Nanobody substitutions against a DUF3567 domain-containing protein

The target was a DUF3567 domain-containing protein from Betaproteobacteria.

Target sequence: MNIIYASDNYYVVEYPAQHGYELVDKRVQRGTFFQGDVADRFARSLQDAVAAEPSEERVDEFLGSFEILLNQPLVVH

Starting nanobody, numbered sequentially along the chain: QLQLVESGGGLVQPGGSLRLSCEASGFTVSSRLMGWYRQAPGKQRELVAFIDSDGSIFYADSVKGRFTISRDNAKNTVYLQMNSLRPEDTAIYYCATSLRSGGLLLEEDFYWGKGTPVTVSS

Here is the predicted structure of the unmutated complex.
């Protein structure tokens, strides 16, 4: 596993053996692990966000939105 | 010139303790992300712990509660206190720093020490 992104608010840790990532929210020291298609989409979206405008504010905005999506329960009905 | 010199590795029995040291030259350890990595035979190098310039700390799940990272700015040194050691902790331990101050951290942008071997065996 490796750290691949660091900012004031987040760390992103890569788990190559598990083909996954952990998004770490530094304020609450909470990590959310994800893999599979979600991890593949995340990796592409992170690369796109960094390439388009390599600012920590923009990347943190992306990570914050992604963290919300990861933690939303599935709504039945 | 940047230098990272690890020390404190050795042979220890299971349940034992070691303290690793990483003395830095050419930069201030408080100004960069400083990390400990390890590589066991036949495995990929893996992050063990890091301490960032703002004092934020991360531990791998496999070492939480057993290992403690710290730094001494007066000695320009980062430590890894390793307690309750297990045979699976056997590896070469590397001190490393990112050459970037933040953002995307590519492995090729890390500066690595030479490593200090740790063997946990009966």
């Amino acid at each position: 596993m490796n750290i691949i992104y660091a900012s004031d608010n987040y760390y992103v840790v890569e788990y190559p053996a598990q083909h996954g990532y952990e998004l770490v929210d530094k304020r609450v020291q909470r990590g959310t692990f994800f893999q599979g298609d979600v991890a593949d989409r995340f990796a592409r979206s992170l690369q796109d966000a960094v390439a388009a405008e390599p600012s920590e504010e923009r990347v943190d905005e992306f990570l914050g939105s992604f963290e919300i999506l990861l933690n939303q329960p599935l709504v039945v009905h | 010139q940047l230098q990272l010199v690890e020390s404190g590795g050795g042979l220890v029995q299971p349940g034992g303790s070691l303290r690793l040291s990483c003395e830095a030259s050419g930069f201030t350890v408080s100004s960069r992300l400083m990390g400990w990595y390890r590589q066991a035979p036949g495995k990929q190098r893996e992050l063990v712990a890091f301490i960032d310039s703002d004092g934020s700390i991360f531990y791998a799940d496999s070492v939480k509660g057993r290992f403690t990272i710290s730094r001494d700015n007066a000695k320009n040194t980062v430590y890894l206190q390793m307690n309750s050691l297990r045979p699976e902790d056997t590896a070469i331990y590397y001190c490393a720093t990112s050459l970037r101050s933040g953002g995307l951290l590519l492995e090729e942008d890390f500066y690595w020490g030479k490593g200090t071997p740790v063997t946990v065996s009966s």

All structures and outcomes described here were computed, and none was confirmed by experiment.

Variant 1. The substitution p.Phe58Tyr added a hydroxyl to a ring in the binder's CDR2 that rested against target Met1, Val13 and Val24. The modelled interaction got stronger, and this variant became the baseline. Tyr58 left Met1 but kept both valines and formed hydrogen bonds to target Tyr15 and Glu22, while binder Tyr37 gained one to target Asn2. Tyrosine probably suited this site because its ring could cover a nonpolar patch while its hydroxyl reached the polar rim.

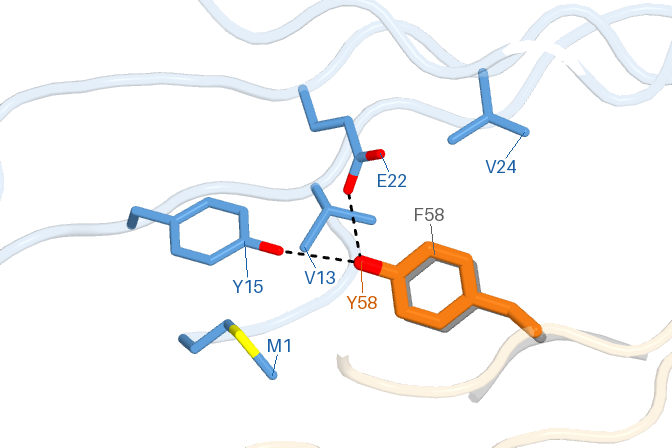
The site of p.Phe58Tyr, with the old side chain in gray, the new one in orange, and target Met1, Val13, Tyr15, Glu22 and Val24 in blue. In every panel, a dashed line is a polar contact in that particular model; the text goes by what most predictions agree on, which may be fewer bonds.

Variant 2. In CDR3, p.Gly102Ser replaced a glycine that only grazed target Ala6 and Glu56. The change was computed to be favorable and was carried forward. Ser102 formed a hydrogen bond to Glu56, and binder Leu104 gained contact with target Val50, although binder Leu105 lost target Tyr5. Pairing a small hydrogen-bond donor with the acidic helix residue was the likely benefit.

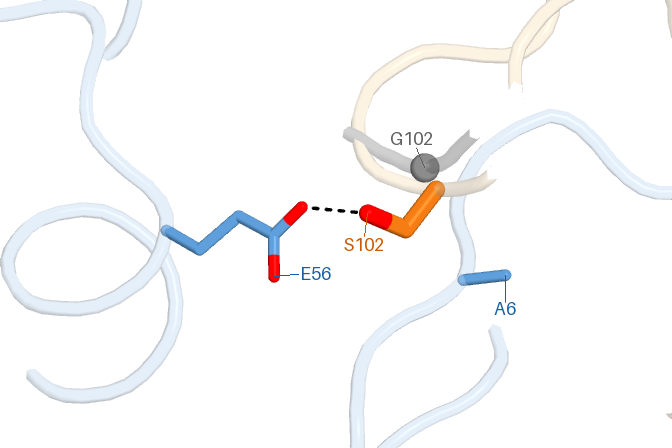
The substitution p.Gly102Ser beside target Ala6 and Glu56.

Variant 3. Two CDR3 neighbors changed in p.Ser102Trp and p.Gly103Gln. Ser102 had bonded to target Glu56, and the Gly103 backbone had made hydrogen bonds to Glu56 and the backbone of target Ala6. The pair came out far behind in the prediction and was dropped. No reliable bound arrangement emerged. Larger side chains may have crowded a closely fitted loop, but their separate effects were unknown.

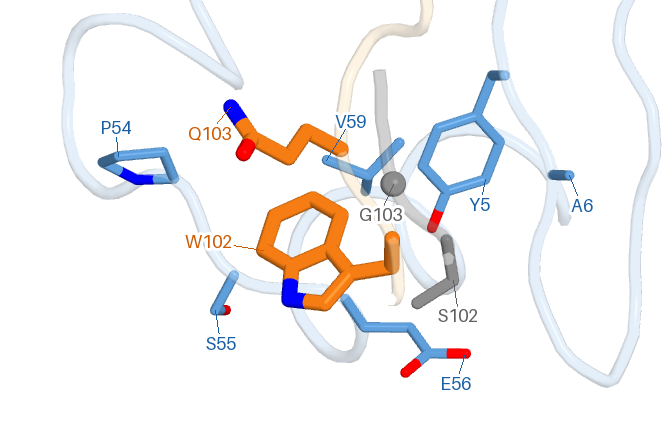
The sites of p.Ser102Trp and p.Gly103Gln, with target residues including Tyr5, Ala6 and Glu56.

Variant 4. With p.Ser56Asp, a negative charge entered CDR2 where serine had leaned on target Tyr11. The modelled interaction got weaker, so the baseline stood. Asp56 formed a salt bridge with target Lys26, but binder Asp54 lost its own bridge to that lysine and lay near target Asp8. Binder Asp61 also came near target Glu22, and binder Asp52 lost its packing against Tyr11. The extra acid probably competed for a lysine that already had partners.

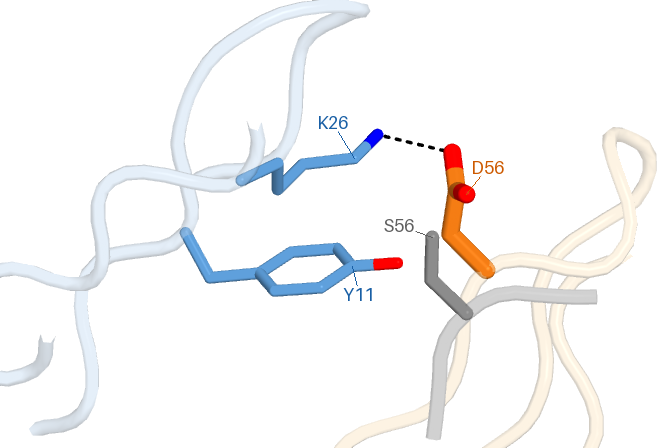
The substitution p.Ser56Asp with target Tyr11 and Lys26.

Variant 5. The same serine against target Tyr11 gained a methyl group through p.Ser56Thr. This was computed to be unfavorable and was not kept. Thr56 touched both Tyr11 and target Lys26, but binder Asp52 lost a salt bridge to that lysine, and binder Tyr37 lost packing against target Asn2. The branched side chain may have disturbed the arrangement around Lys26.

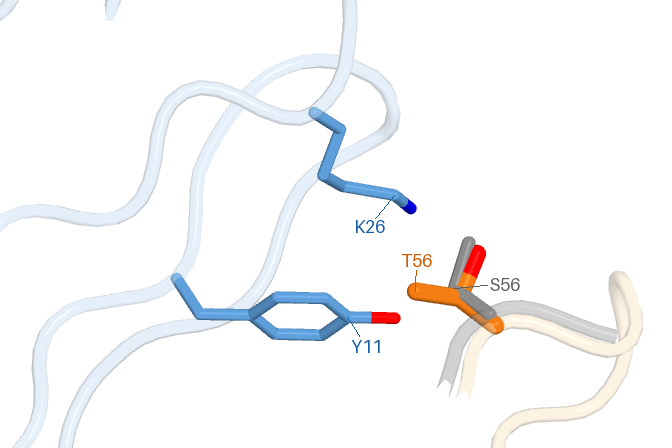
Target Tyr11 and Lys26 at the site of p.Ser56Thr.

Variant 6. Here p.Asp54Glu lengthened a CDR2 acid that paired with target Lys26, and p.Phe110Thr removed a CDR3 ring at the fringe of target Asn2 and Ile3. The variant fell far behind in the prediction and was discarded. It could not be placed on the target with confidence. Altered salt-bridge geometry, loss of the ring, or both could have been responsible.

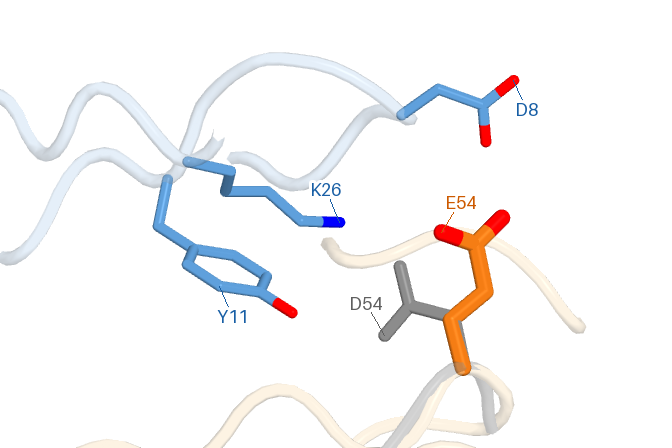
The substitution p.Asp54Glu, with the variant laid onto the baseline's pose, near target Asp8, Tyr11 and Lys26.

Variant 7. The CDR3 substitutions p.Ser102Asn and p.Leu104Tyr replaced the serine bonded to target Glu56 and the leucine resting on target Val50. Together they weakened the modelled interaction, and neither was retained. Asn102 lay against target Ser7 instead, while Tyr104 only brushed target Ile4, Tyr5 and Leu46. The loop appeared to have traded well-matched contacts for looser ones.

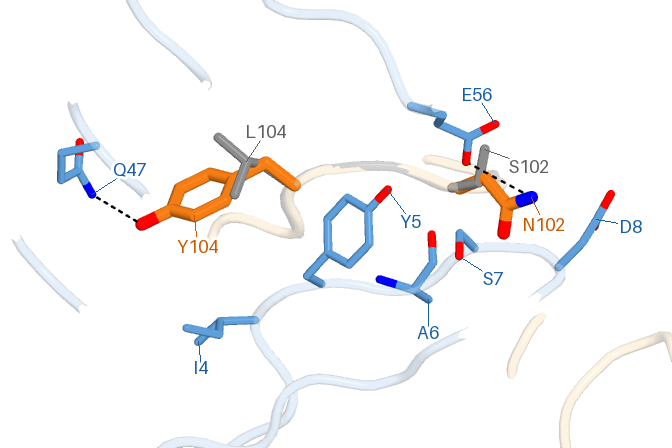
The pair p.Ser102Asn and p.Leu104Tyr, with target residues including Ile4, Tyr5, Ser7 and Glu56.

Variant 8. Adjacent CDR3 leucines changed in p.Leu104Met and p.Leu105Phe. The first had touched target Val50; the second had lain against target Ile3 and Ile4, with a main-chain hydrogen bond to Ile4. This variant came out ahead in the prediction and became the baseline. Both positions kept those contacts, while Met104 added target Tyr5 and Leu46 and Phe105 added target Ala6. Binder Phe110 settled against target Asn2 and Ile3, and binder Glu46 against target Met1, although binder Ala60 left Met1 and binder Asp52 lost its bridge to target Lys26. Broader nonpolar coverage of the target strand probably helped, but neither substitution could be credited alone.

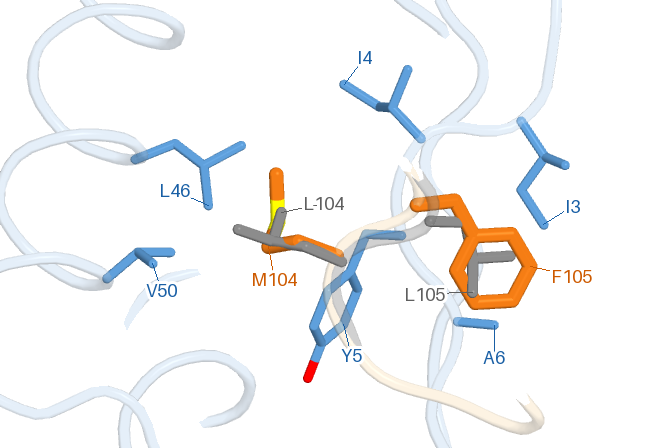
The pair p.Leu104Met and p.Leu105Phe with target Ile3 through Ala6, Leu46 and Val50.

Variant 9. On this baseline, p.Ser56Asp again replaced the CDR2 serine beside target Tyr11. It was computed to be strongly unfavorable, and serine stayed. Asp56 made a backbone hydrogen bond to Tyr11, and both it and binder Asp52 bridged to target Lys26. Once more, binder Asp54 lost that lysine and sat near target Asp8, and Asp52 lost packing against Tyr11. The new salt bridges apparently did not make up for disrupting the existing network.

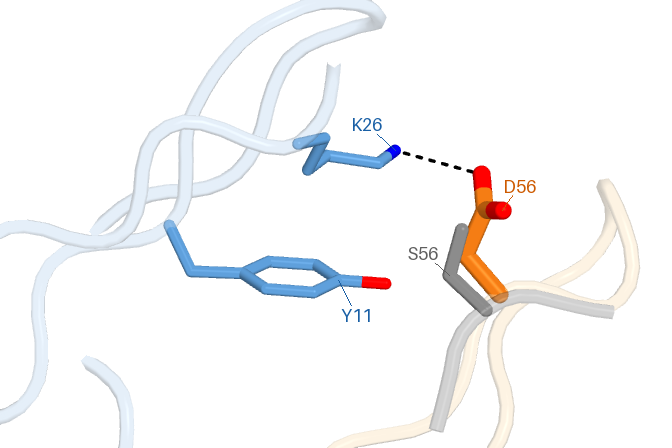
The site of p.Ser56Asp, shown with target Tyr11 and Lys26.

Variant 10. The substitution p.Phe110Asn put a small polar group in place of the CDR3 ring now contacting target Asn2 and Ile3. The modelled interaction got much weaker, and the change was dropped. Asn110 found no stable partner on the target. In the binder's framework, Tyr37 lost its hold on Asn2 and Glu46 left target Met1, suggesting that the ring had helped organize this edge of the interface.

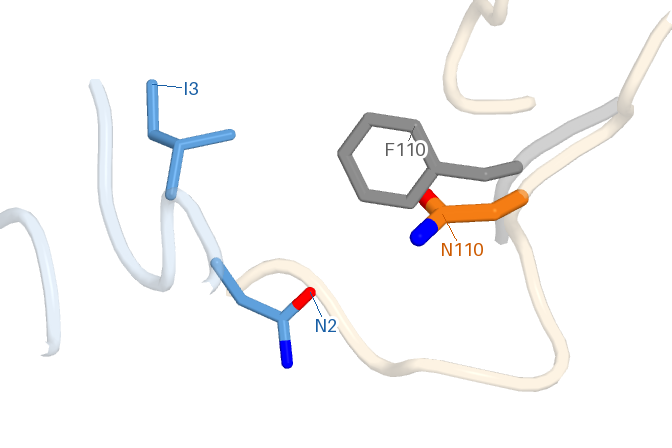
The substitution p.Phe110Asn with target Asn2 and Ile3.

Variant 11. This variant combined p.Phe50Lys, at a CDR2 ring lying on target Ile3 and Tyr11, with p.Gly103Val, at the glycine bonded to target Ala6 and Glu56. It came out far behind in the prediction, leaving the baseline unchanged. With no dependable model of the complex, a charge in a nonpolar patch and crowding of the CDR3 backbone were both plausible causes.

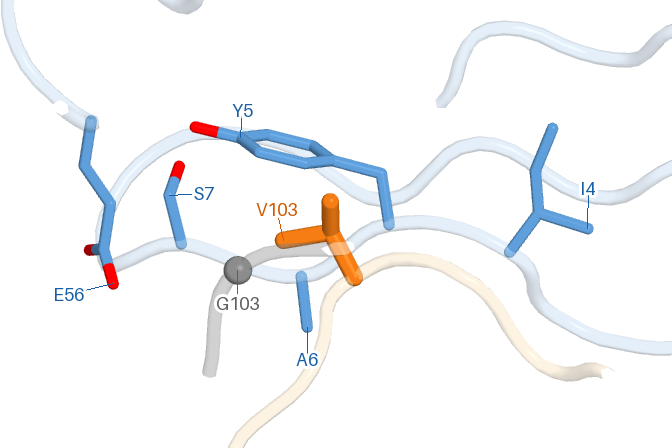
The substitution p.Gly103Val, with the variant superimposed on the baseline's pose, beside target Ile4 through Ser7 and Glu56.

Variant 12. In CDR3, p.Gly103Ile enlarged the glycine that bonded to target Ala6 and Glu56, while p.Met104Ala shortened the side chain reaching target Tyr5, Leu46 and Val50. The combination was computed to be highly unfavorable and was set aside. Its position on the target was uncertain. It may have added bulk where space was tight and removed bulk where packing was useful.

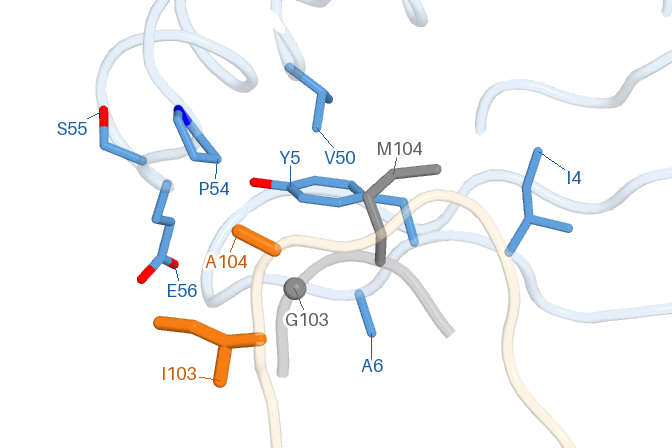
The sites of p.Gly103Ile and p.Met104Ala, with target residues including Tyr5, Ala6, Val50 and Glu56.

Variant 13. Two nonpolar side chains shrank in p.Leu33Val and p.Phe105Val. Leu33 in CDR1 had touched target Ile3, and Phe105 in CDR3 had covered target Ile3, Ile4 and Ala6. The modelled interaction weakened sharply, so both original residues stayed. No trustworthy complex was obtained, but the shorter valines may have failed to enclose Ile3.

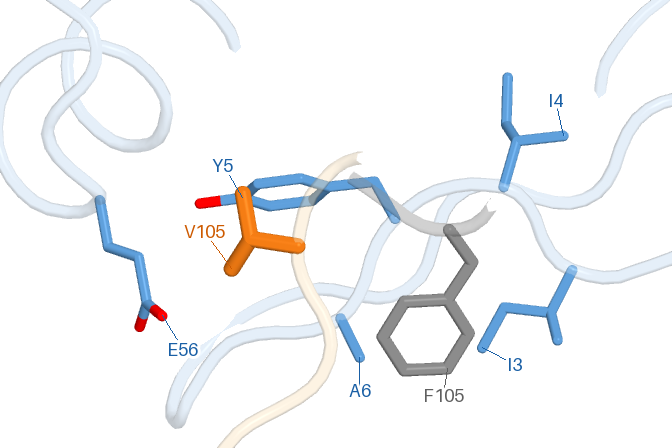
The substitution p.Phe105Val, with the variant laid onto the baseline's pose, near target Ile3 through Ala6 and Glu56.

Variant 14. On its own, p.Tyr58Ala removed the CDR2 ring that covered target Val13, Glu22 and Val24 and made hydrogen bonds to target Tyr15 and Glu22. The prediction put it far behind, and it was not kept. The binder no longer had a well-defined placement. Read alongside variant 1, this suggested that both the ring and its hydroxyl contributed.

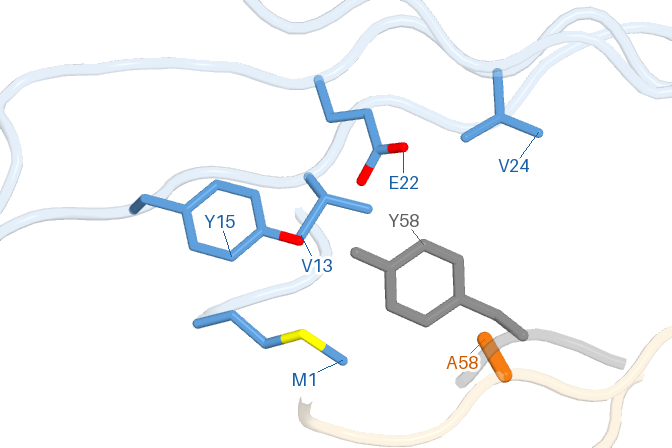
The substitution p.Tyr58Ala among target Met1, Val13, Tyr15, Glu22 and Val24.

Variant 15. The single substitution p.Gly103Glu altered the CDR3 residue whose backbone bonded to target Ala6 and Glu56. It was computed to be very unfavorable, and glycine remained. The resulting complex was too uncertain to interpret. Repulsion from Glu56 was possible, but variants carrying glutamine, valine or isoleucine here had also fared badly, albeit with other changes. A need for glycine's small size or backbone freedom would fit them all.

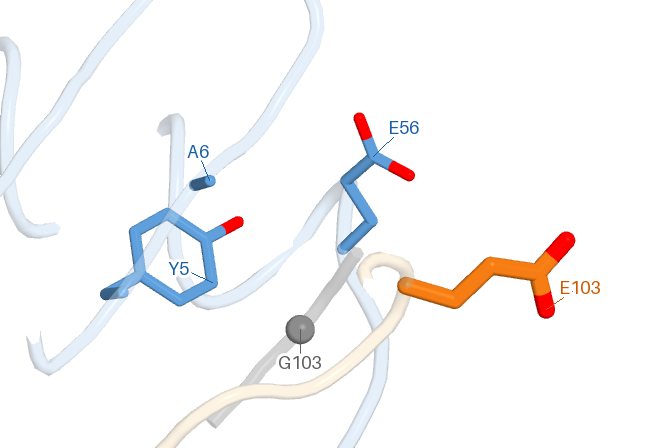
Target Tyr5, Ala6 and Glu56 around p.Gly103Glu.

Variant 16. In CDR2, p.Asp52Trp replaced an aspartate that lay against target Tyr11 and formed a hydrogen bond with it. The modelled interaction became far weaker, and the baseline held. No convincing bound structure was predicted. The large indole probably could neither fit the aspartate's space nor reproduce its polar contact.

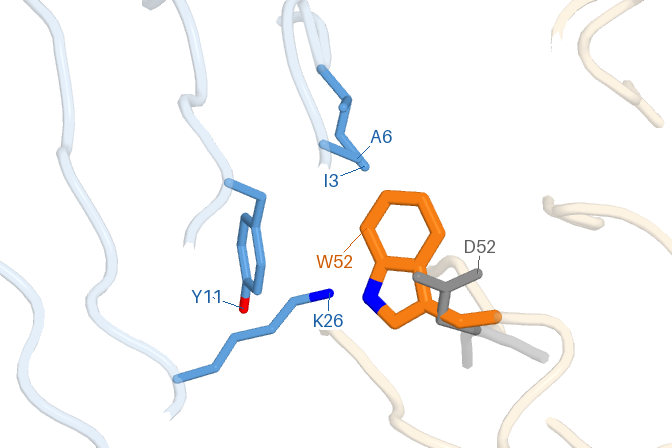
The substitution p.Asp52Trp with target Ile3, Ala6, Tyr11 and Lys26.

Variant 17. The substitutions p.Arg32Tyr in CDR1 and p.Arg100Lys in CDR3 replaced arginines with no consistent contact with the target. The pair came out ahead in the prediction and became the baseline. Neither new residue engaged the target steadily either. Binder Asp52 regained its bridge to target Lys26 and binder Phe105 reached target Tyr5, while binder Met104 left target Leu46 and binder Phe110 eased away from target Asn2 and Ile3. These mixed shifts did not clearly explain the gain, which may have been an indirect effect on loop shape.

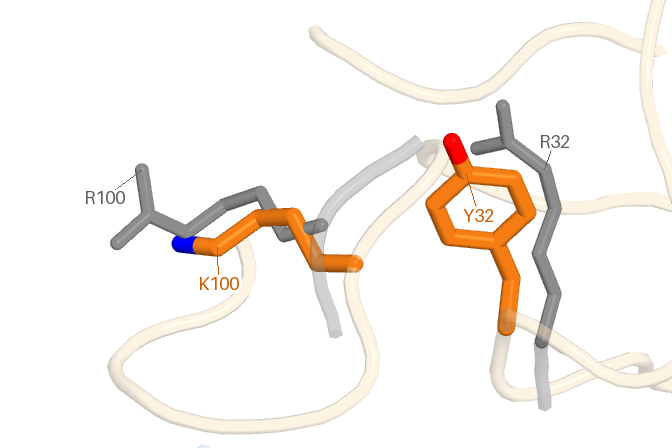
The sites of p.Arg32Tyr and p.Arg100Lys, with no target residue close enough to be drawn.

Variant 18. With p.Phe110Leu, an aliphatic side chain replaced the CDR3 ring that now only skimmed target Asn2 and Ile3. The change was computed to be strongly unfavorable and was rejected. Leu110 made no lasting target contact. Binder Tyr58 lost packing against target Glu22, binder Asp54 approached target Asp8, and binder Ala60 touched target Met1. Direct contacts did not account for so large an effect. Since the threonine and asparagine variants had also fallen far behind, the ring may have supported the binder's own conformation.

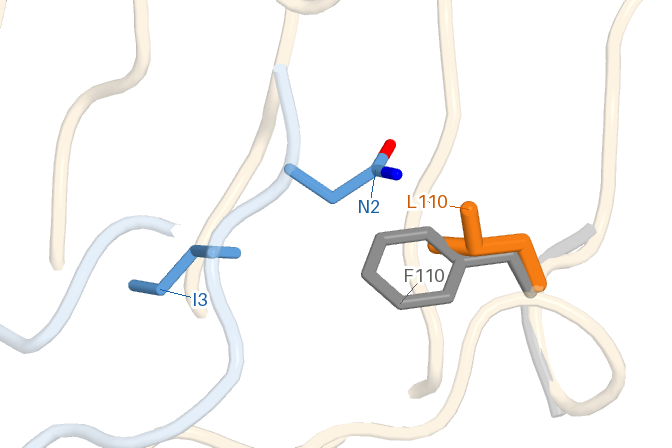
The site of p.Phe110Leu beside target Asn2 and Ile3.

The best design overall was variant 17, which carried p.Arg32Tyr, p.Phe58Tyr, p.Arg100Lys, p.Gly102Ser, p.Leu104Met and p.Leu105Phe. It came out far ahead of the starting nanobody in the prediction, and its interface was modelled with confidence.

Final sequence: QLQLVESGGGLVQPGGSLRLSCEASGFTVSSYLMGWYRQAPGKQRELVAFIDSDGSIYYADSVKGRFTISRDNAKNTVYLQMNSLRPEDTAIYYCATSLKSSGMFLEEDFYWGKGTPVTVSS

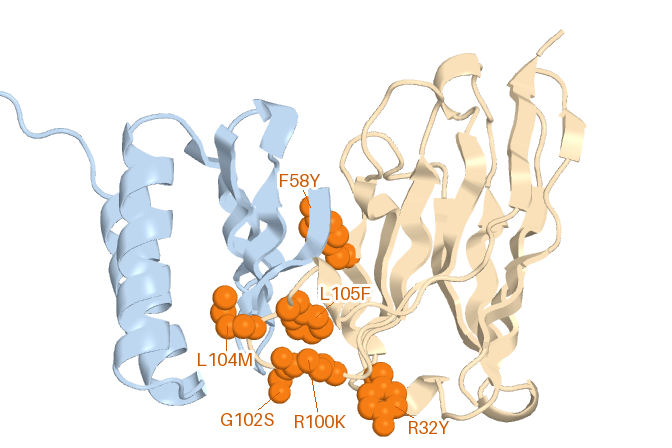
The whole final complex, with the target in pale blue, the binder in pale orange, and side chains that differ from the start as orange spheres.

Against this target, the predictions favored a binder whose CDR3 backbone paired with the target's first strand, through Gly103 to target Ala6 and Phe105 to target Ile4. Around that pairing they favored a small hydrogen-bond donor at binder position 102 for target Glu56, and sizeable nonpolar side chains at 104 and 105, with methionine and phenylalanine the best pair tried. Binder Leu33 and Phe50 completed the cover over target Ile3, while framework Tyr37, Glu46 and Leu47 held target Met1 and Asn2, although these framework positions were never varied.

In CDR2, the predictions favored tyrosine at 58, with its ring on target Val13 and Val24 and its hydroxyl toward target Tyr15 and Glu22, together with the compact polar set of Asp52, Asp54 and Ser56 around target Tyr11 and Lys26. They also favored keeping binder Phe110 despite its slight direct contact. The binder changes they argued against were a bulky side chain in place of Gly103, an extra acid or a branch at 56, a large ring at 52, and loss of the aromatic ring at 58 or 110. On the less certain evidence of paired substitutions, they also disfavored a charge at 50, larger residues at 102, and shorter side chains at 33, 104 and 105.